# Minibinder variants against PRTRC system protein C

Target, PRTRC system protein C: MPATIYSIIKEFYAEIHGHPVKARIISPIQDENTFTFQVSSYFKKNSDSEANVPASTFTSYANAERHLFGYLEAFQNTIDLGGDVAPGVNF

Starting minibinder: HLTPKERRERMRRKLLAFIKRLYPDYSEAELEAILDEAFDYIEAEGNRLSEDPERAGLEYYSDMDLWWNVFDRFAQLIDERAAARD

A model of the two together, with the target as the first chain:
Amino acid sequence: MPATIYSIIKEFYAEIHGHPVKARIISPIQDENTFTFQVSSYFKKNSDSEANVPASTFTSYANAERHLFGYLEAFQNTIDLGGDVAPGVNF
Amino acid sequence: HLTPKERRERMRRKLLAFIKRLYPDYSEAELEAILDEAFDYIEAEGNRLSEDPERAGLEYYSDMDLWWNVFDRFAQLIDERAAARD
């Protein structure tokens, strides 16, 4: 089976209340109009909650980037209110 | 204690402030319309998902999850509208 190959378009690094979070926008080389993002950590409301895992794809880089920034804002807000960090994508 | 209407309005103001920073090329009126559509969609989703009529609609979601779910939907709507424009 052929490998799925993604271009890594741009990488970001954030610190959210001392938690290092890596992020990147990726796009499959076979579908250059599809963009998504990955993060090295997810956030969750508390230790017993499911993590908020981003799964949406977008038709433009700009919208994928804006969605990532919204995810990181939600991350910061959740940690501010006593939420927890969960493992994300390992990269 | 906020009523459901007051809770929605507070969350709408927080989201709109954030969204205006991210989408400077859009008019405020357009952003507000798309955001309201996102709230309506998430309210319908909460009605569908809830097994408790007292915790349906937007009340299905905690404040933290409401913010993220509404923003996620908003971002999808704006992406679709951009793709459909010409």

All structures and effects on binding described here are computed predictions, not laboratory measurements.

## Glutamine in place of Met64, valine in place of Ile78

In the binder's third helix, Met64 rests against target Thr78 and Leu81, while Ile78 grazes target Asn63. The variant is predicted to be strongly affinity-enhancing and becomes the running best. Both new residues keep the same partners, so the contacts do not explain the gain, and neither mutation can be credited alone.

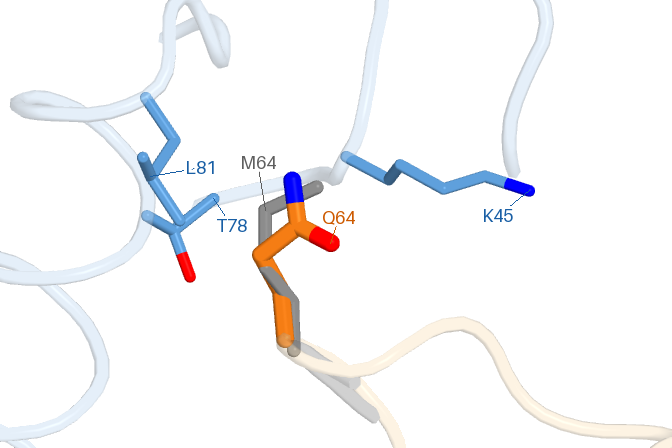
Glutamine (orange) in place of Met64 (gray), with target Lys45, Thr78 and Leu81 (blue). The close-ups each come from a single predicted structure, whose polar contacts are dashed; the description keeps to bonds found in a majority of the models.

## Leucine in place of Trp68, serine in place of Asn69

Binder Trp68, in helix 3, lies across target Phe43, Asn52, His67, Gly70, Tyr71 and Ala74; its neighbor Asn69 has no lasting contact. The variant shows greatly reduced predicted binding and is dropped. It cannot be placed reliably on the target, probably because leucine cannot cover the surface that the broad indole ring does.

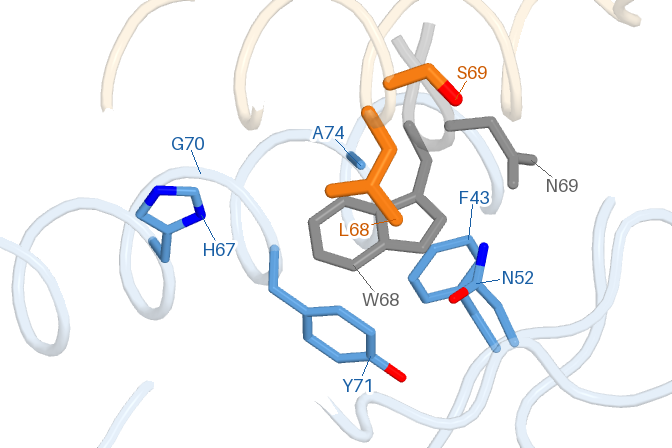
Leucine in place of Trp68 and serine in place of Asn69, with target His67, Gly70, Tyr71 and Ala74.

## Arginine in place of Pro24

Pro24 sits in a binder loop with no stable target partner. The predicted outcome is a gain of affinity, and the mutation is carried forward. Arginine finds no stable partner either, leaving the gain unexplained by contacts.

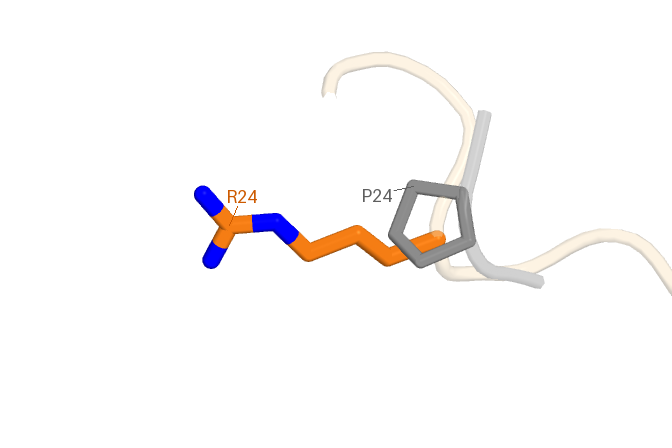
Arginine in place of Pro24, with no target residue near enough to show.

## Isoleucine in place of Asp72, glycine in place of Ala75

On binder helix 3, Asp72 hydrogen-bonds to target His67 and Ala75 meets target Phe58. Modelling suggests much poorer binding, and the pair is dropped. Ile72 only brushes target His67, Gly75 leaves target Phe58, and binder Gln76 and Asp79 also lose contacts. Isoleucine cannot supply the hydrogen bond and glycine tends to loosen helices, so both may contribute.

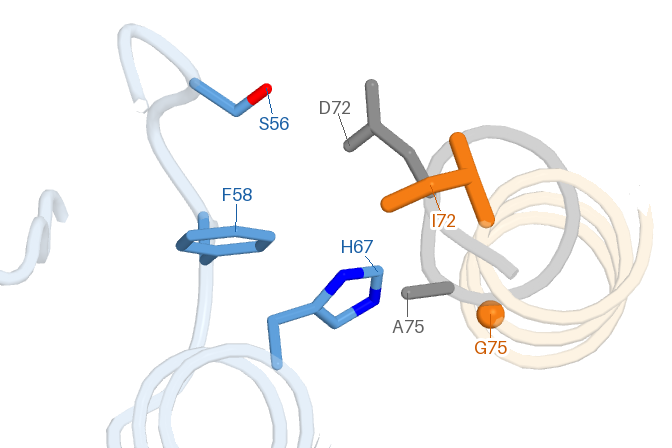
Isoleucine in place of Asp72 and glycine in place of Ala75, with target Ser56, Phe58 and His67.

## Phenylalanine in place of Tyr23, serine in place of Gln64

Binder loop residue Tyr23 leans on target Arg66, and binder Gln64 on target Thr78 and Leu81. The variant is predicted to perform on par with the running best and is not adopted. Phe23 keeps its contact, suggesting the hydroxyl is dispensable, while Ser64 reaches only target Thr78.

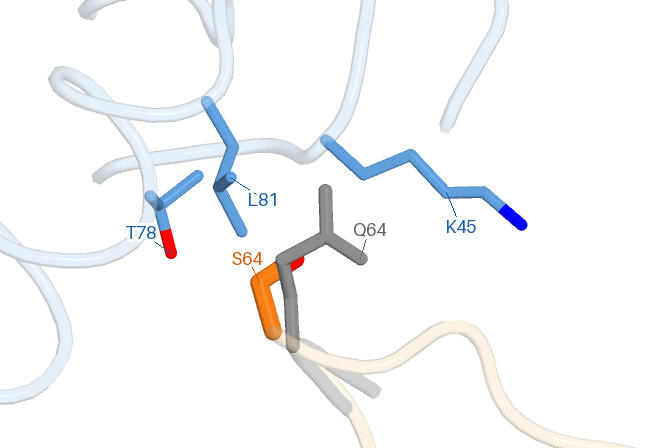
Serine in place of Gln64, with target Lys45, Thr78 and Leu81.

## Aspartate in place of Ser62, glutamate in place of Asp65, glutamine in place of Asp86

The binder's loop residue Ser62 and helical Asp65 skim target Lys45, the latter also target Asn52; terminal Asp86 has no regular partner. The expected effect on affinity is beneficial, and all three mutations are kept. Asp62 and Glu65 both form salt bridges with target Lys45, while Gln86 stays free. Charge pairing is the likely reason, though no mutation is tested alone.

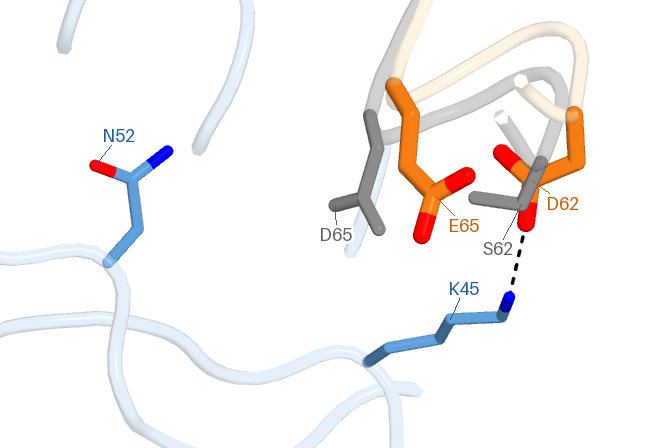
Aspartate in place of Ser62 and glutamate in place of Asp65, with target Lys45 and Asn52.

## Histidine in place of Phe18

Phe18, in binder helix 1, covers target Gly70 and Glu73. This mutation is predicted to be strongly affinity-lowering and is rejected. Histidine retains only the contact with target Glu73. Glycine leaves the target's helical backbone exposed, and a smaller, more polar ring probably covers it poorly.

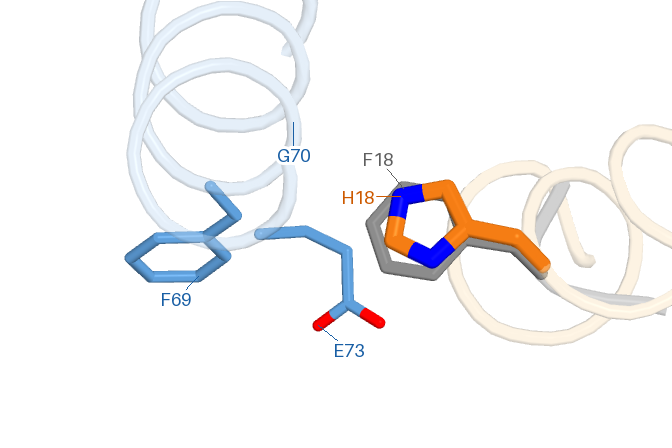
Histidine in place of Phe18, with target Phe69, Gly70 and Glu73.

## Phenylalanine in place of Leu22, Gln64 and Glu65

Leu22, in binder helix 1, nestles against target Arg66 and Phe69, its backbone hydrogen-bonding to the arginine. Binder Gln64 touches target Leu81, and Glu65 pairs with target Lys45. The variant shows greatly reduced modelled binding and is discarded. Phe22 holds only target Phe69, Phe64 meets target Lys45 and Leu81, and Phe65 disengages. The lost hydrogen bond and salt bridge plausibly outweigh any added packing.

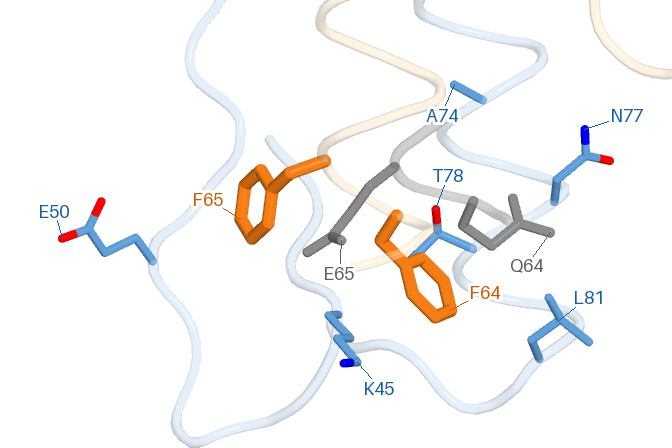
Phenylalanine in place of Gln64 and Glu65, with target Lys45, Thr78 and Leu81.

## Proline in place of Phe71, serine in place of Asp72

In binder helix 3, Phe71 lies on target His67 and Gly70, and Asp72 hydrogen-bonds to that histidine. The predicted outcome is a large loss of affinity, so the running best stands. No reliable bound arrangement emerges. Proline likely disrupts the helix, on top of the removal of two contacting side chains.

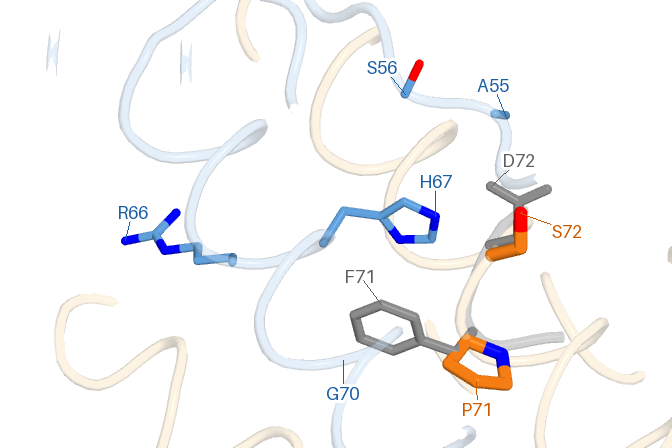
Proline in place of Phe71 and serine in place of Asp72, with target Ser56, His67 and Gly70.

## Phenylalanine in place of Trp67, glutamate in place of Gln76, isoleucine in place of Leu77

Along binder helix 3, Trp67 spans target Gly70, Glu73 and Ala74; Gln76 hydrogen-bonds to target Ser56; and Leu77 has no steady partner. Modelling suggests much poorer binding, and none is kept. Glu76 preserves the hydrogen bond and Ile77 remains unengaged, but Phe67 merely grazes target Asn77. The smaller ring is the likeliest cause.

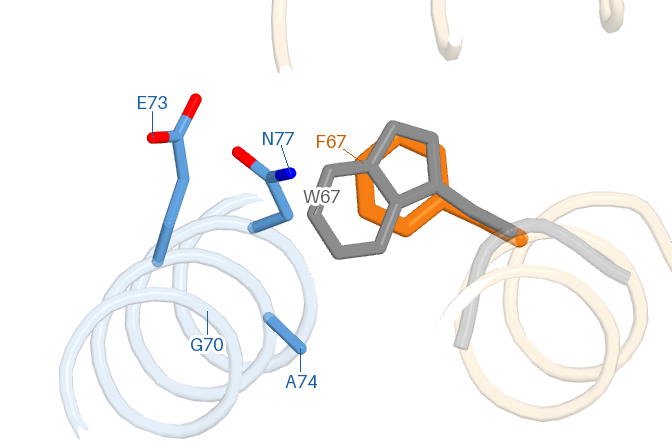
Phenylalanine in place of Trp67, with target Gly70, Glu73, Ala74 and Asn77.

## Leucine in place of Phe18, arginine in place of Leu22, glutamate in place of Gln64

Binder Phe18 contacts target Gly70 and Glu73; Leu22, target Arg66 and Phe69; and Gln64, target Leu81. The variant is predicted to perform worse than the running best and is dropped. Leu18 just brushes target Glu73. Arg22 keeps its backbone bond to target Arg66 but stops packing against it, and Glu64 retains its contact. Thinner hydrophobic packing from helix 1 may explain the decline.

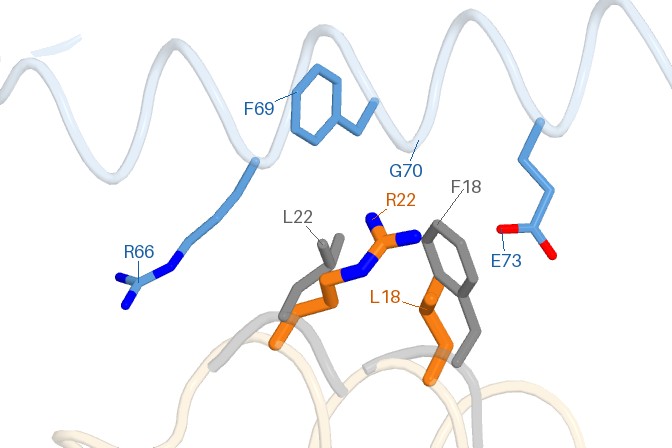
Leucine in place of Phe18 and arginine in place of Leu22, with target Arg66, Phe69, Gly70 and Glu73.

## Tyrosine in place of Trp68

In the running best, Trp68 covers target His67, Gly70, Tyr71 and Ala74. The expected effect on affinity is detrimental, so tryptophan stays. Tyrosine reaches only the last two, and binder Trp67 slips off target Gly70. Ring size appears to matter beyond aromatic character alone.

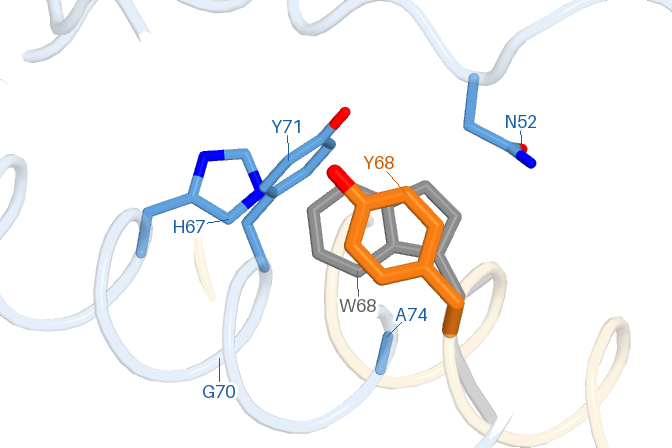
Tyrosine in place of Trp68, with target His67, Gly70, Tyr71 and Ala74.

## Valine in place of Phe18, glutamine in place of Tyr26, serine in place of Gln76

Binder Phe18 sits on target Gly70 and Glu73, binder loop residue Tyr26 skims target Arg66, and Gln76 bonds to target Ser56. The variant is predicted to be affinity-lowering and is set aside. Gln26 stays peripheral and Ser76 loses the hydrogen bond. Binder Val18, Trp67 and Trp68 all miss target Gly70, a loss that a new salt bridge from binder Arg21 to target Glu73 may partly offset.

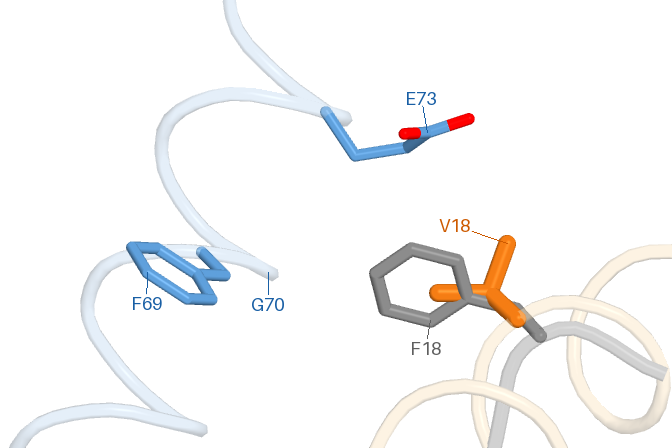
Valine in place of Phe18, with target Phe69, Gly70 and Glu73.

## Threonine in place of Phe71, tyrosine in place of Gln76, serine in place of Asp79

Asp79, in binder helix 3, fits against target Phe58, Thr59 and Asn63, hydrogen-bonding to the last two. Binder Phe71 meets target His67 and Gly70, and Gln76 bonds to target Ser56. The variant shows greatly reduced computed binding and is rejected. Its placement is uncertain, plausibly because aromatic packing and a polar anchor go together.

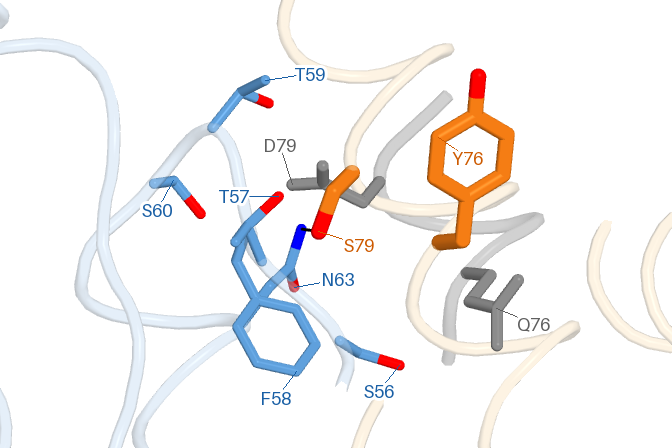
Tyrosine in place of Gln76 and serine in place of Asp79, with target Ser56, Phe58, Thr59 and Asn63.

## Glutamate in place of Ala82

Ala82, late in binder helix 3, lightly touches target Asn63. The predicted outcome is essentially no change in affinity, and alanine stays. Glutamate adds a hydrogen bond to that asparagine, perhaps only repaying the cost of displacing water.

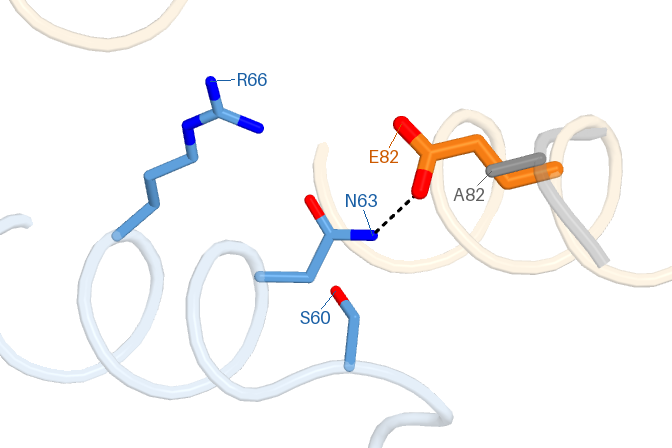
Glutamate in place of Ala82, with target Ser60, Asn63 and Arg66.

## Phenylalanine in place of Tyr23, glutamate in place of Asp25, proline in place of Gln64

In the binder loop, Tyr23 rests on target Arg66 and Asp25 forms a salt bridge with it; Gln64 touches target Leu81. Modelling suggests poorer binding, and the variant is dropped. Both loop contacts survive, and Pro64 adds target Asn77 and Thr78. Binder Asp62 and Glu65 lose their salt bridges to target Lys45, although binder Asp63 forms one and Glu65 gains hydrogen bonds. Proline may unfavorably reshape the start of helix 3.

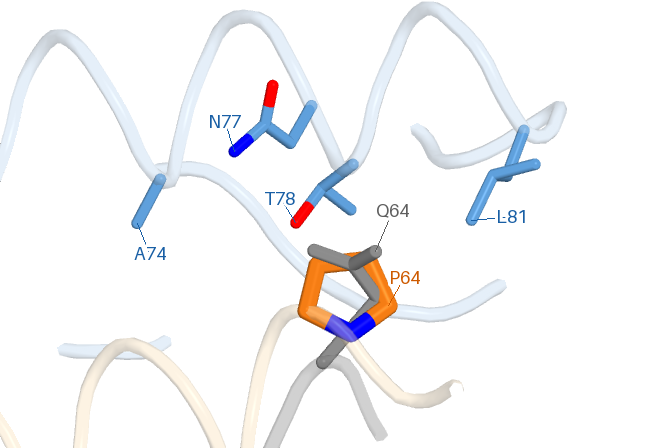
Proline in place of Gln64, with target Asn77, Thr78 and Leu81.

## Methionine in place of Tyr26, lysine in place of Glu65, serine in place of Asp79

Binder Tyr26 grazes target Arg66, Glu65 pairs with target Lys45, and Asp79 bonds to target Thr59 and Asn63. The variant is predicted to perform far worse than the running best and is discarded. No dependable complex results. Repulsion between the lysines and loss of the aspartate's hydrogen bonds are both plausible causes.

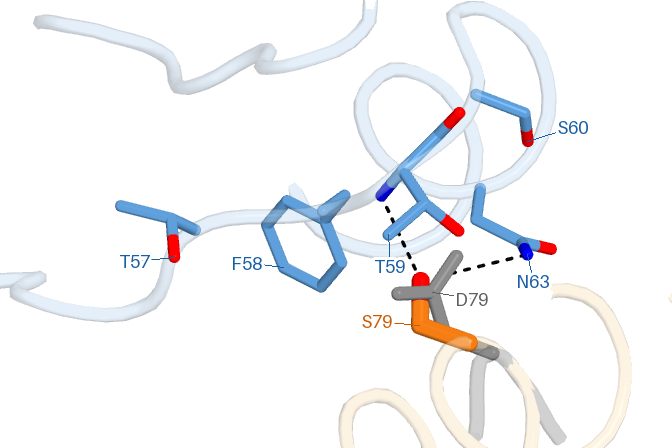
Serine in place of Asp79, with target Phe58, Thr59 and Asn63.

## Leucine in place of Phe18, asparagine in place of Phe71, glutamine in place of Ala83

Binder Phe18 and Phe71 share target Gly70 and touch target Glu73 and His67, respectively; Ala83, in helix 3, meets target Thr59. The expected effect on affinity is strongly detrimental, and none is kept. Gln83 holds its contact, but Leu18 retains only target Glu73, Asn71 scarcely reaches its partners, and binder Trp68 leaves target Gly70. Uncovering that glycine probably drives the loss.

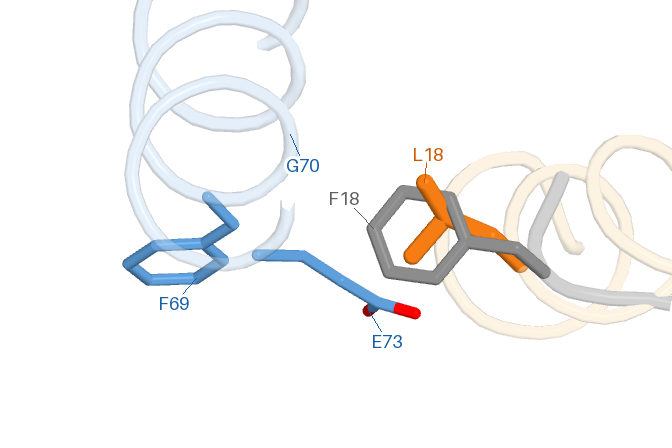
Leucine in place of Phe18, with target Phe69, Gly70 and Glu73.

## The best design

The best design carries Arg24, Asp62, Gln64, Glu65, Val78 and Gln86. It is predicted to bind far better than the start, with a confidently modelled interface.

Final sequence: HLTPKERRERMRRKLLAFIKRLYRDYSEAELEAILDEAFDYIEAEGNRLSEDPERAGLEYYDDQELWWNVFDRFAQLVDERAAARQ

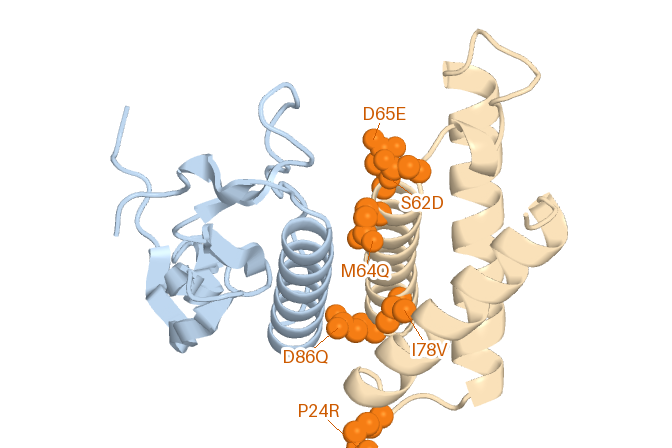
The final complex, with the target pale blue, the binder pale orange and side chains that differ from the start as orange spheres.

## What the predictions favor

The predictions favor large aromatic side chains around target Gly70: binder Phe18, Trp67, Trp68 and Phe71. Single mutations support this at positions 18 and 68, while the evidence for 67 and 71 comes from combined changes. Beside this core, binder Leu22 and an aromatic ring at 23 lie against target Arg66.

Polar contacts surround the core. The favored binder has acidic residues at 62 and 65 for target Lys45 and at 25 for target Arg66. Hydrogen bonds run from its Asp72 to target His67, Gln76 to target Ser56, and Asp79 to target Thr59 and Asn63. Glutamine or serine appears suitable at binder position 64, and alanine at 75.

The predictions argue against shrinking the core rings or making them polar. Combined mutations also caution against removing the acids at 65, 72 and 79, or putting proline or glycine into helix 3. An extra hydrogen bond at the edge need not improve predicted affinity.